# Side-chain substitutions in a minibinder against a NUDIX hydrolase

The target was a NUDIX hydrolase from Bacillales.

Target sequence: MAEFTICFLKKGDYILLLNRDKPQWMGAWNGVGGKIEQDETPLAGALREIKEETGITVEDITYKGKITWTDGVVNYGCMYAFIAELPESFPYVTPIKVAEGILDWKELTWILHPENVGIADLKYYLPKMLNETTNYDYIFTYQDKKLVNISSAPIEQTSTV

Starting binder sequence: MDFLDQEFSTYDEMIKELGEDKILVKFSVFGIDFYVVETDEYPNLFLVGFENGKLVDKLILER

Predicted complex (target, then binder):
């Protein structure tokens, strides 16, 4: 299966999001991240992607669970999610044009607004990741070519990633 | 032609041999378009990813 990382770099009520360049279509704002490389741990991949995409070196990030895409029998892929808490005064001025697209600090109220259609599927899992100590596997289940269910199952807090 | 042996670099090249009816799911992650496909040759599903219109992944899915 395909394996990815995502990290939400948080500065007060703002999260650093990346709107990736996409031919033909508008991109959606999403966390920093990418594909896990061969023989790379999810944590190492998350730290590498943060450095590559933003230029920020972060030493401590917190594992907050994962997202799984499946048909209930076969797992298509998963994404390991992390949060990095930065000081409110962190000196990173946005918007910034990078090779991958545009980085910008987005306010949580905008990100989580019920009518917001300019973001990835963050609304299904980000509130719990921000507000709960329990980590979950957020399971996106497909049947008959469409997403038919989103559920969550708790995972062990001490699991190494 | 066996899907594992097929050489393609774009979605259109893949579909020309495979057929669109073999696409079970599409989803996108970080600007990569993934397609879950079935074949006549294998009981396994495959995951095929394209980034900027170019093949970046072709994987056998395991249970």
């Amino acid at each position: 299966m395909a394996e990815f990382t995502i990290c939400f770099l948080k500065k007060g009520d703002y999260i650093l999001l990346l709107n990736r360049d996409k031919p033909q279509w508008m991109g959606a704002w999403n966390g920093v991240g990418g594909k896990i490389e061969q023989d790379e741990t999810p944590l190492a991949g998350a730290l590498r992607e943060i450095k590559e995409e933003t230029g920020i070196t972060v030493e401590d990030i917190t594992y907050k669970g994962k997202i799984t895409w499946t048909d209930g029998v076969v797992n298509y892929g998963c994404m390991y999610a992390f949060i990095a808490e930065l000081p409110e005064s962190f000196p990173y001025v946005t918007p910034i044009k990078v090779a991958e697209g545009i980085l910008d600090w987005k306010e949580l109220t905008w990100i989580l607004h019920p009518e917001n259609v300019g973001i990835a599927d963050l609304k299904y899992y980000l509130p719990k990741m921000l507000n709960e100590t329990t980590n979950y596997d957020y399971i996106f289940t497909y049947q008959d070519k469409k997403l038919v269910n989103i559920s969550s199952a708790p995972i062990e807090q001490t699991s190494t990633v | 032609m066996d899907f594992l042996d097929q050489e393609f670099s774009t979605y259109d090249e893949m579909i020309k041999e495979l057929g669109e009816d073999k696409i079970l799911v599409k989803f996108s992650v970080f600007g990569i378009d993934f397609y879950v496909v079935e074949t006549d040759e294998y009981p396994n599903l495959f995951l095929v990813g394209f980034e900027n219109g170019k093949l970046v992944d072709k994987l056998i899915l395991e249970r």

All structures and binding outcomes described here were computed rather than measured.

## 1. V36F and L61F

In the predictions, V36F with L61F appeared to compromise binding severely. Binder V36, on strand 2, had rested against target Y76, while binder loop residue L61 had met target M1, V74 and Y76. The variant could not be placed reliably on the target, perhaps because the added rings crowded Y76. The starting sequence remained the working design.

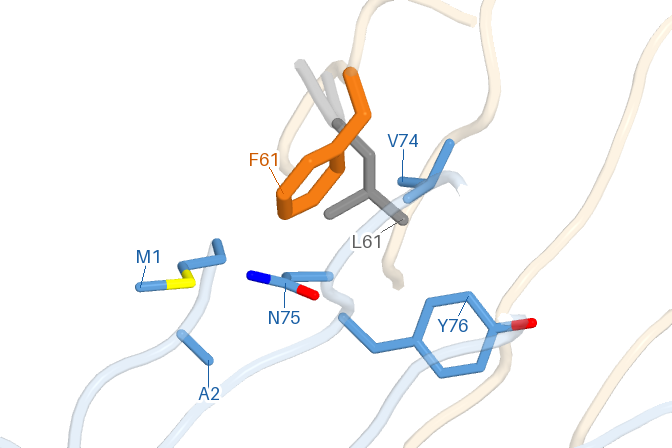
L61F is shown with the variant laid onto the earlier design's pose, the old side chain in gray, the new one in orange, and target M1, A2, V74, N75 and Y76 in blue. The close-ups each come from a single predicted structure, whose polar contacts are dashed; the text counts only contacts that most of the models share.

## 2. L24D and D57E

L24D with D57E was predicted to make the binder neither tighter nor looser than the working design. Binder position 24, on strand 1, only grazed target K145 as either residue. On strand 4, glutamate preserved the negative charge of D57 and its salt bridge to target K35, which probably explained the tolerance. Neither substitution was kept.

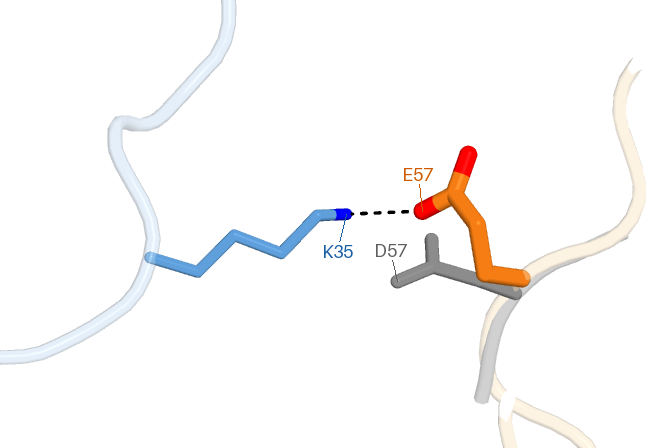
D57E is shown beside target K35.

## 3. F27Y and L59H

With F27Y and L59H, predicted binding improved. On binder strand 1, Y27 retained the phenylalanine's contacts with target W69 and Y76 and also reached Y142. On strand 4, H59 settled against target M1 and A2, which leucine had only brushed. Elsewhere, binder I32 gained contact with target F4, and binder E51 formed a salt bridge with target K22.

Tyrosine preserved a ring among aromatic neighbors, and histidine may have suited the partly polar start of the target chain, but this variant could not separate their effects. Both entered the working design.

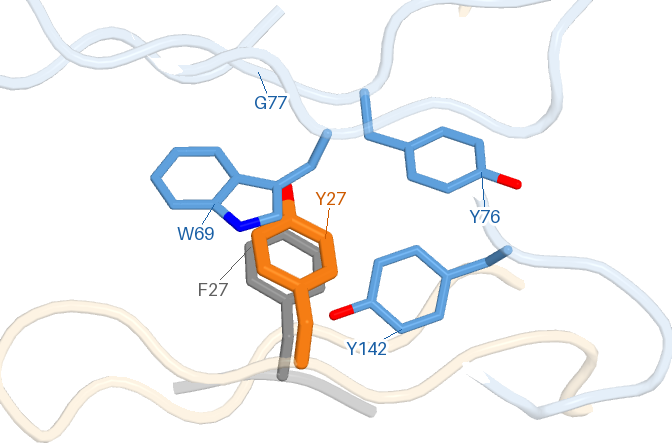
F27Y is shown among target W69, Y76, G77 and Y142.

## 4. V25W

When V25W was introduced into the working design, modeled binding was greatly weakened. Binder V25, on strand 1, had fitted against target Y76 and Y142, and with tryptophan no dependable bound arrangement emerged. The space beside those tyrosines probably accommodated a small branched side chain but not an indole. Valine was retained.

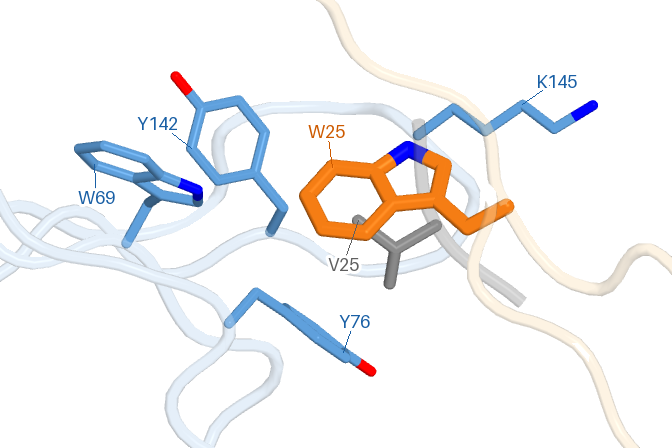
V25W is shown with target W69, Y76, Y142 and K145.

## 5. F30Y

The computed outcome of F30Y for engagement of the target was a large loss. Binder loop residue F30 had nestled among target F4, T5, I6, R20, N30, G33, G34 and M79. Tyrosine made a hydrogen bond to the backbone of target T5 but lost contact with I6 and N30. The new bond apparently did not repay the cost of fitting a longer, more polar side chain into this pocket. The substitution was discarded.

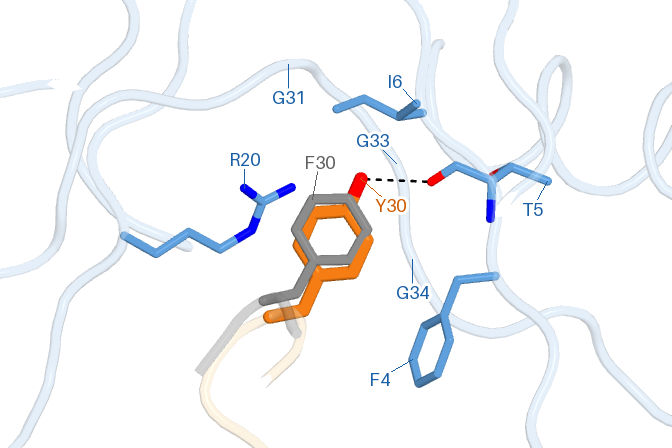
F30Y is shown with target F4, T5, I6, R20, G31, G33 and G34.

## 6. H59L

Modeling suggested that, upon H59L, the binder lost affinity for the target. The restored leucine contacted target A2 but not M1, and binder N52 lost its contact with target P23. This reversal isolated position 59, indicating that histidine contributed in its own right, possibly through a better fit against the target's N-terminus. H59 stayed.

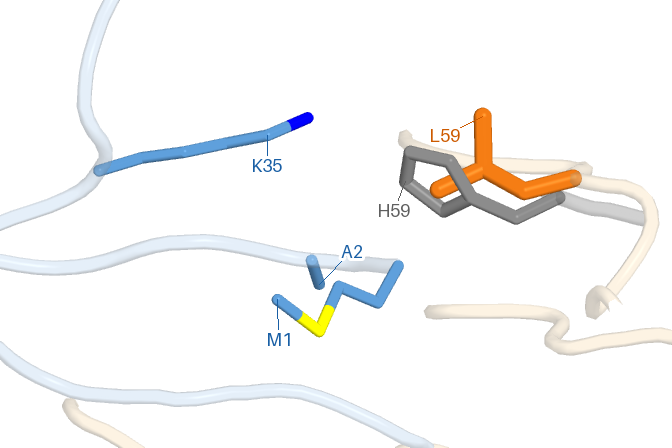
H59L is shown near target M1, A2 and K35.

## 7. Y27W and I32Y

Y27W with I32Y appeared to compromise predicted binding severely. Binder Y27 had lain against target W69, Y76 and Y142, and binder I32, on strand 2, against target F4. The variant had no well-defined position on the target. Both substitutions added bulk at existing contacts, so crowding at either site was plausible. Neither was adopted.

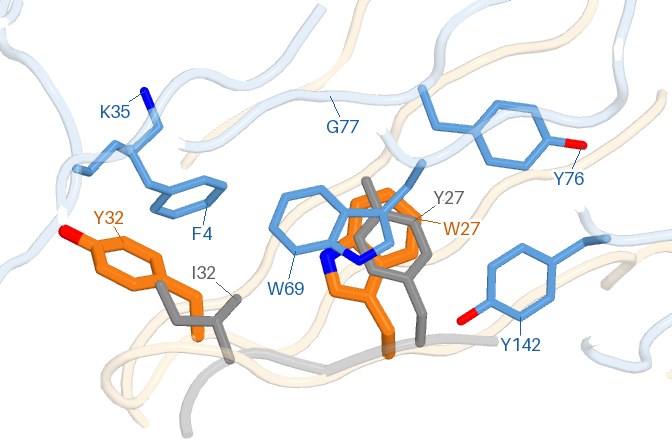
Y27W and I32Y are shown with target F4, K35, W69, Y76 and Y142.

## 8. V29F and R63W

V29F with R63W was predicted to give a far looser binder than the working design. Binder V29, on strand 1, had touched target F4 and W69, while the binder's terminal R63 had leaned on target V74. No trustworthy complex was obtained. Phenylalanine may have overfilled the space beside the target's rings, although the tryptophan could also have been responsible. Both were dropped.

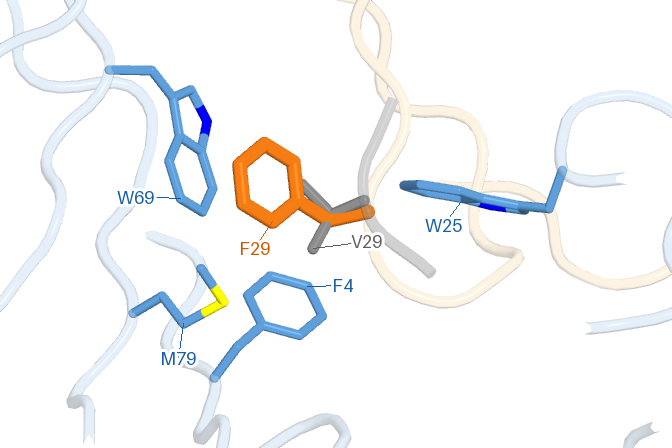
V29F is shown with target F4, W25, W69 and M79.

## 9. Y27K and V29A

With Y27K and V29A, computed binding suffered heavily. Together, binder Y27 and V29 had covered target F4, W69, Y76 and Y142, and without them the binder's placement became uncertain. Lysine put a charge where a ring had met aromatic neighbors, and alanine removed nonpolar surface, so either could have undermined the fit. The working design was unchanged.

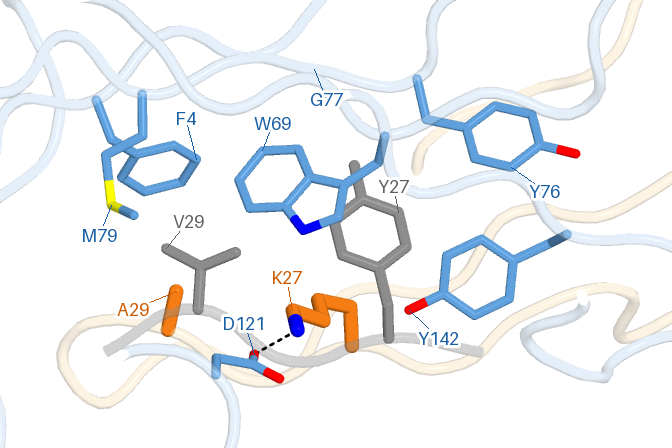
Y27K and V29A are shown with target F4, W69, Y76, M79, D121 and Y142.

## 10. V25N and Y27L

When V25N and Y27L were introduced, predicted binding was greatly weakened. Binder N25 only skimmed target Y76 and Y142, where valine had sat closely, and lightly touched K145. Binder L27 kept target W69 but lost Y76 and Y142. A backbone hydrogen bond between binder L24 and target K145 also disappeared, as did the contact of binder N52 with target P23.

A polar amide and the loss of a flat ring probably left the target's tyrosines poorly covered, though the share of each was unresolved. Neither substitution was kept.

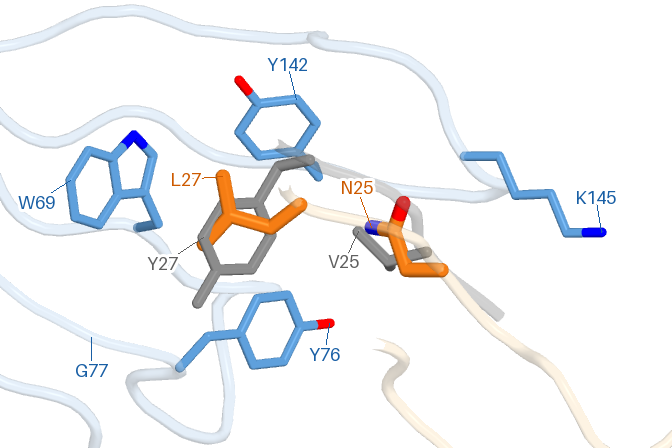
V25N and Y27L are shown with target W69, Y76, Y142 and K145.

## 11. S28V and L61N

The modeled outcome of S28V with L61N was a large loss of engagement. Binder S28, on strand 1, had made no persistent target contact, whereas L61 had lain against target V74 and Y76. The variant found no reliable binding position. Asparagine probably suited that nonpolar patch poorly, but an effect of V28 on the binder's own structure could not be excluded. Both were set aside.

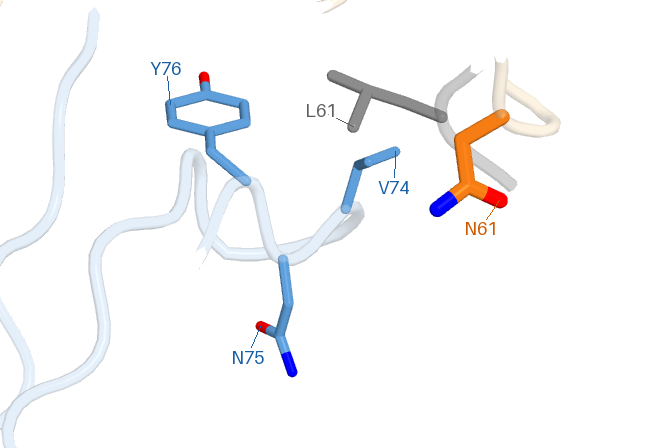
L61N is shown near target V74, N75 and Y76, with the variant laid onto the earlier design's pose.

## 12. V29A

Modeling suggested that, upon V29A, the binder lost much of its affinity. Valine's methyl groups had offered nonpolar surface to target F4 and W69, and without them no convincing complex formed. V29A alone was therefore enough to produce a loss like that of variant 9, leaving the effect of Y27K unknown. V29 was retained.

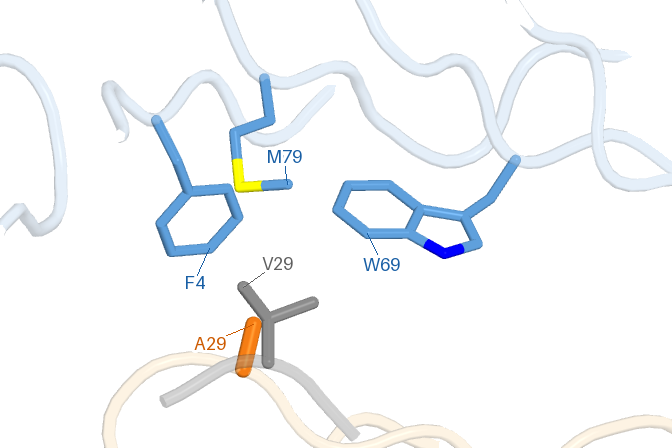
V29A is shown with target F4, W69 and M79.

## 13. K26P

In the predictions, K26P appeared to compromise binding severely. Binder K26 had made only glancing contact with target Y142, yet the variant could not be positioned with any certainty. The likely cause lay in the backbone: proline lacks an amide hydrogen and may have distorted strand 1, which carried V25, Y27 and V29. Lysine stayed.

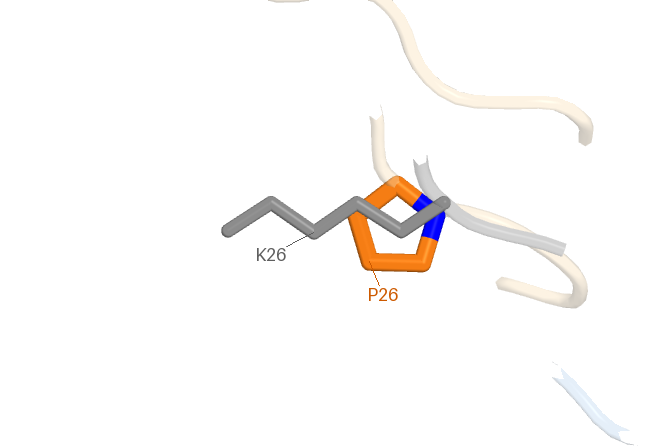
K26P is shown with no target residue close enough to be drawn.

## 14. E62M and R63W

E62M with R63W was predicted to make the binder far looser than the working design. In the binder's tail, E62 had brushed target V74 and R63 had rested against it. The variant had no settled placement, a larger effect than these peripheral contacts explained. R63W had also appeared in variant 8, but it was never tested alone and could not be singled out. Neither substitution was adopted.

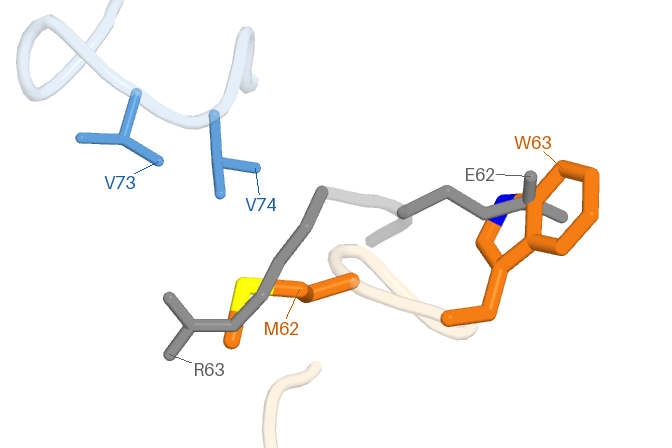
E62M and R63W are shown near target V73 and V74, with the variant laid onto the earlier design's pose.

## 15. F50T and V56Q

With F50T and V56Q, predicted binding suffered. These binder positions, on strands 3 and 4, made no lasting target contact before or after substitution, but binder H59 lost its contacts with target M1 and A2. Replacing hydrophobic residues with polar ones may have disturbed the sheet that positioned the histidine. The working design was retained.

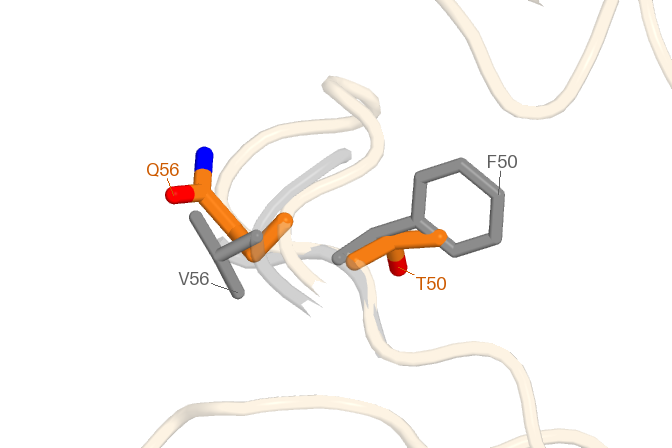
F50T and V56Q are shown with no target residue near enough to be drawn.

## 16. D57Y and H59L

When D57Y and H59L were introduced, computed binding was greatly weakened. Binder Y57 lay against target A2, F4 and K35 but gave up aspartate's salt bridge to K35. Binder L59 only grazed target M1, where histidine had engaged M1 and A2, and binder N52 parted from target P23. The loss exceeded that from H59L alone, suggesting that the ring's new contacts did not replace the charge pair. Both substitutions were discarded.

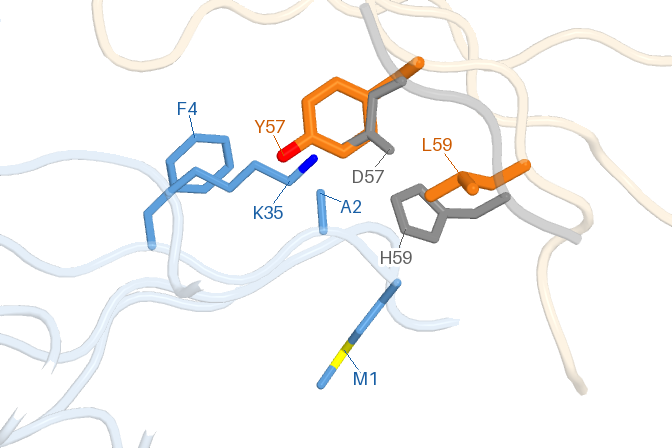
D57Y and H59L are shown with target M1, A2, F4 and K35.

## 17. F30L

The predicted outcome of F30L for engagement of the target was an improvement. Binder L30 kept contact with target I6, R20, N30, G33 and M79 while giving up F4, T5 and G34. Binder D57 gained close contact with target K35, although the backbone bond from binder L24 to target K145 and the salt bridge from binder E51 to target K22 were lost.

The contacts alone did not explain the gain. Taken with F30Y, it suggested a pocket of limited room that preferred a smaller, more adaptable nonpolar side chain. F30L joined the working design.

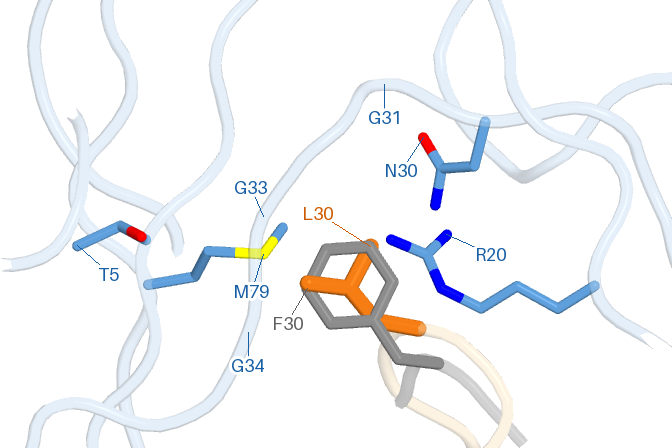
F30L is shown with target T5, R20, N30, G31, G33, G34 and M79.

## 18. E62D

Modeling suggested that, upon E62D, the binder retained about the same affinity. Either acidic residue only brushed target V74, so shortening this side chain in the binder's tail while preserving its charge probably changed little. The substitution was not carried forward.

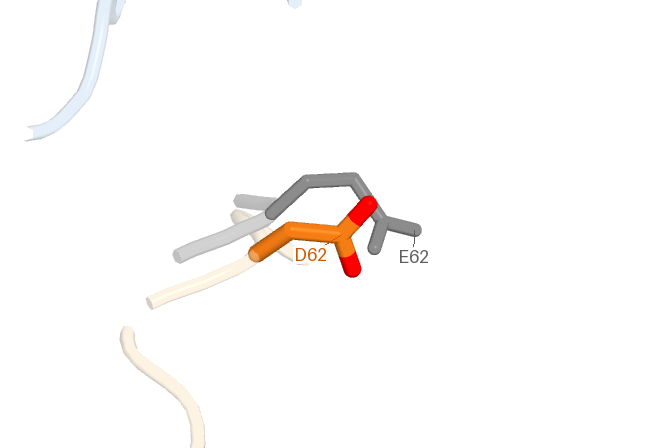
E62D is shown with no target residue close enough to be drawn.

## The final design

The best design was variant 17, which carried F27Y, F30L and L59H. It was predicted to bind far better than the starting design, with a confidently modeled interface.

Final binder sequence: MDFLDQEFSTYDEMIKELGEDKILVKYSVLGIDFYVVETDEYPNLFLVGFENGKLVDKHILER

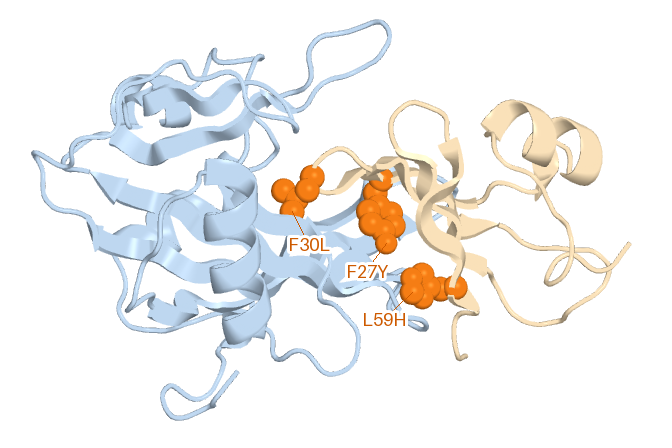
The final complex is shown with the target in pale blue, the binder in pale orange, and the side chains changed by F27Y, F30L and L59H as orange spheres.

## What the predictions favored

The predictions favored a closely fitted binder strand 1 against target F4, W69, Y76 and Y142, with compact valines at 25 and 29 and a tyrosine ring at 27. Binder I32, F34, V36, L47 and L61 extended this nonpolar face. At binder position 30, in the pocket lined by target I6, R20 and M79, leucine was preferred to phenylalanine, and phenylalanine strongly to tyrosine. On strand 4, the predictions favored an acidic residue at 57, opposite target K35, and histidine at 59, against target M1 and A2.

The clearest changes to avoid, each unfavorable alone in the models, were tryptophan at 25, proline at 26, alanine at 29, tyrosine at 30 and leucine at 59. Paired substitutions argued less directly against larger rings at 27, 29, 32, 36, 61 and 63, against losing the ring at 27, and against polar residues at 25, 50, 56 and 61. Overall, predicted binding favored side chains matched in size and polarity to their sites over those that simply touched more of the target.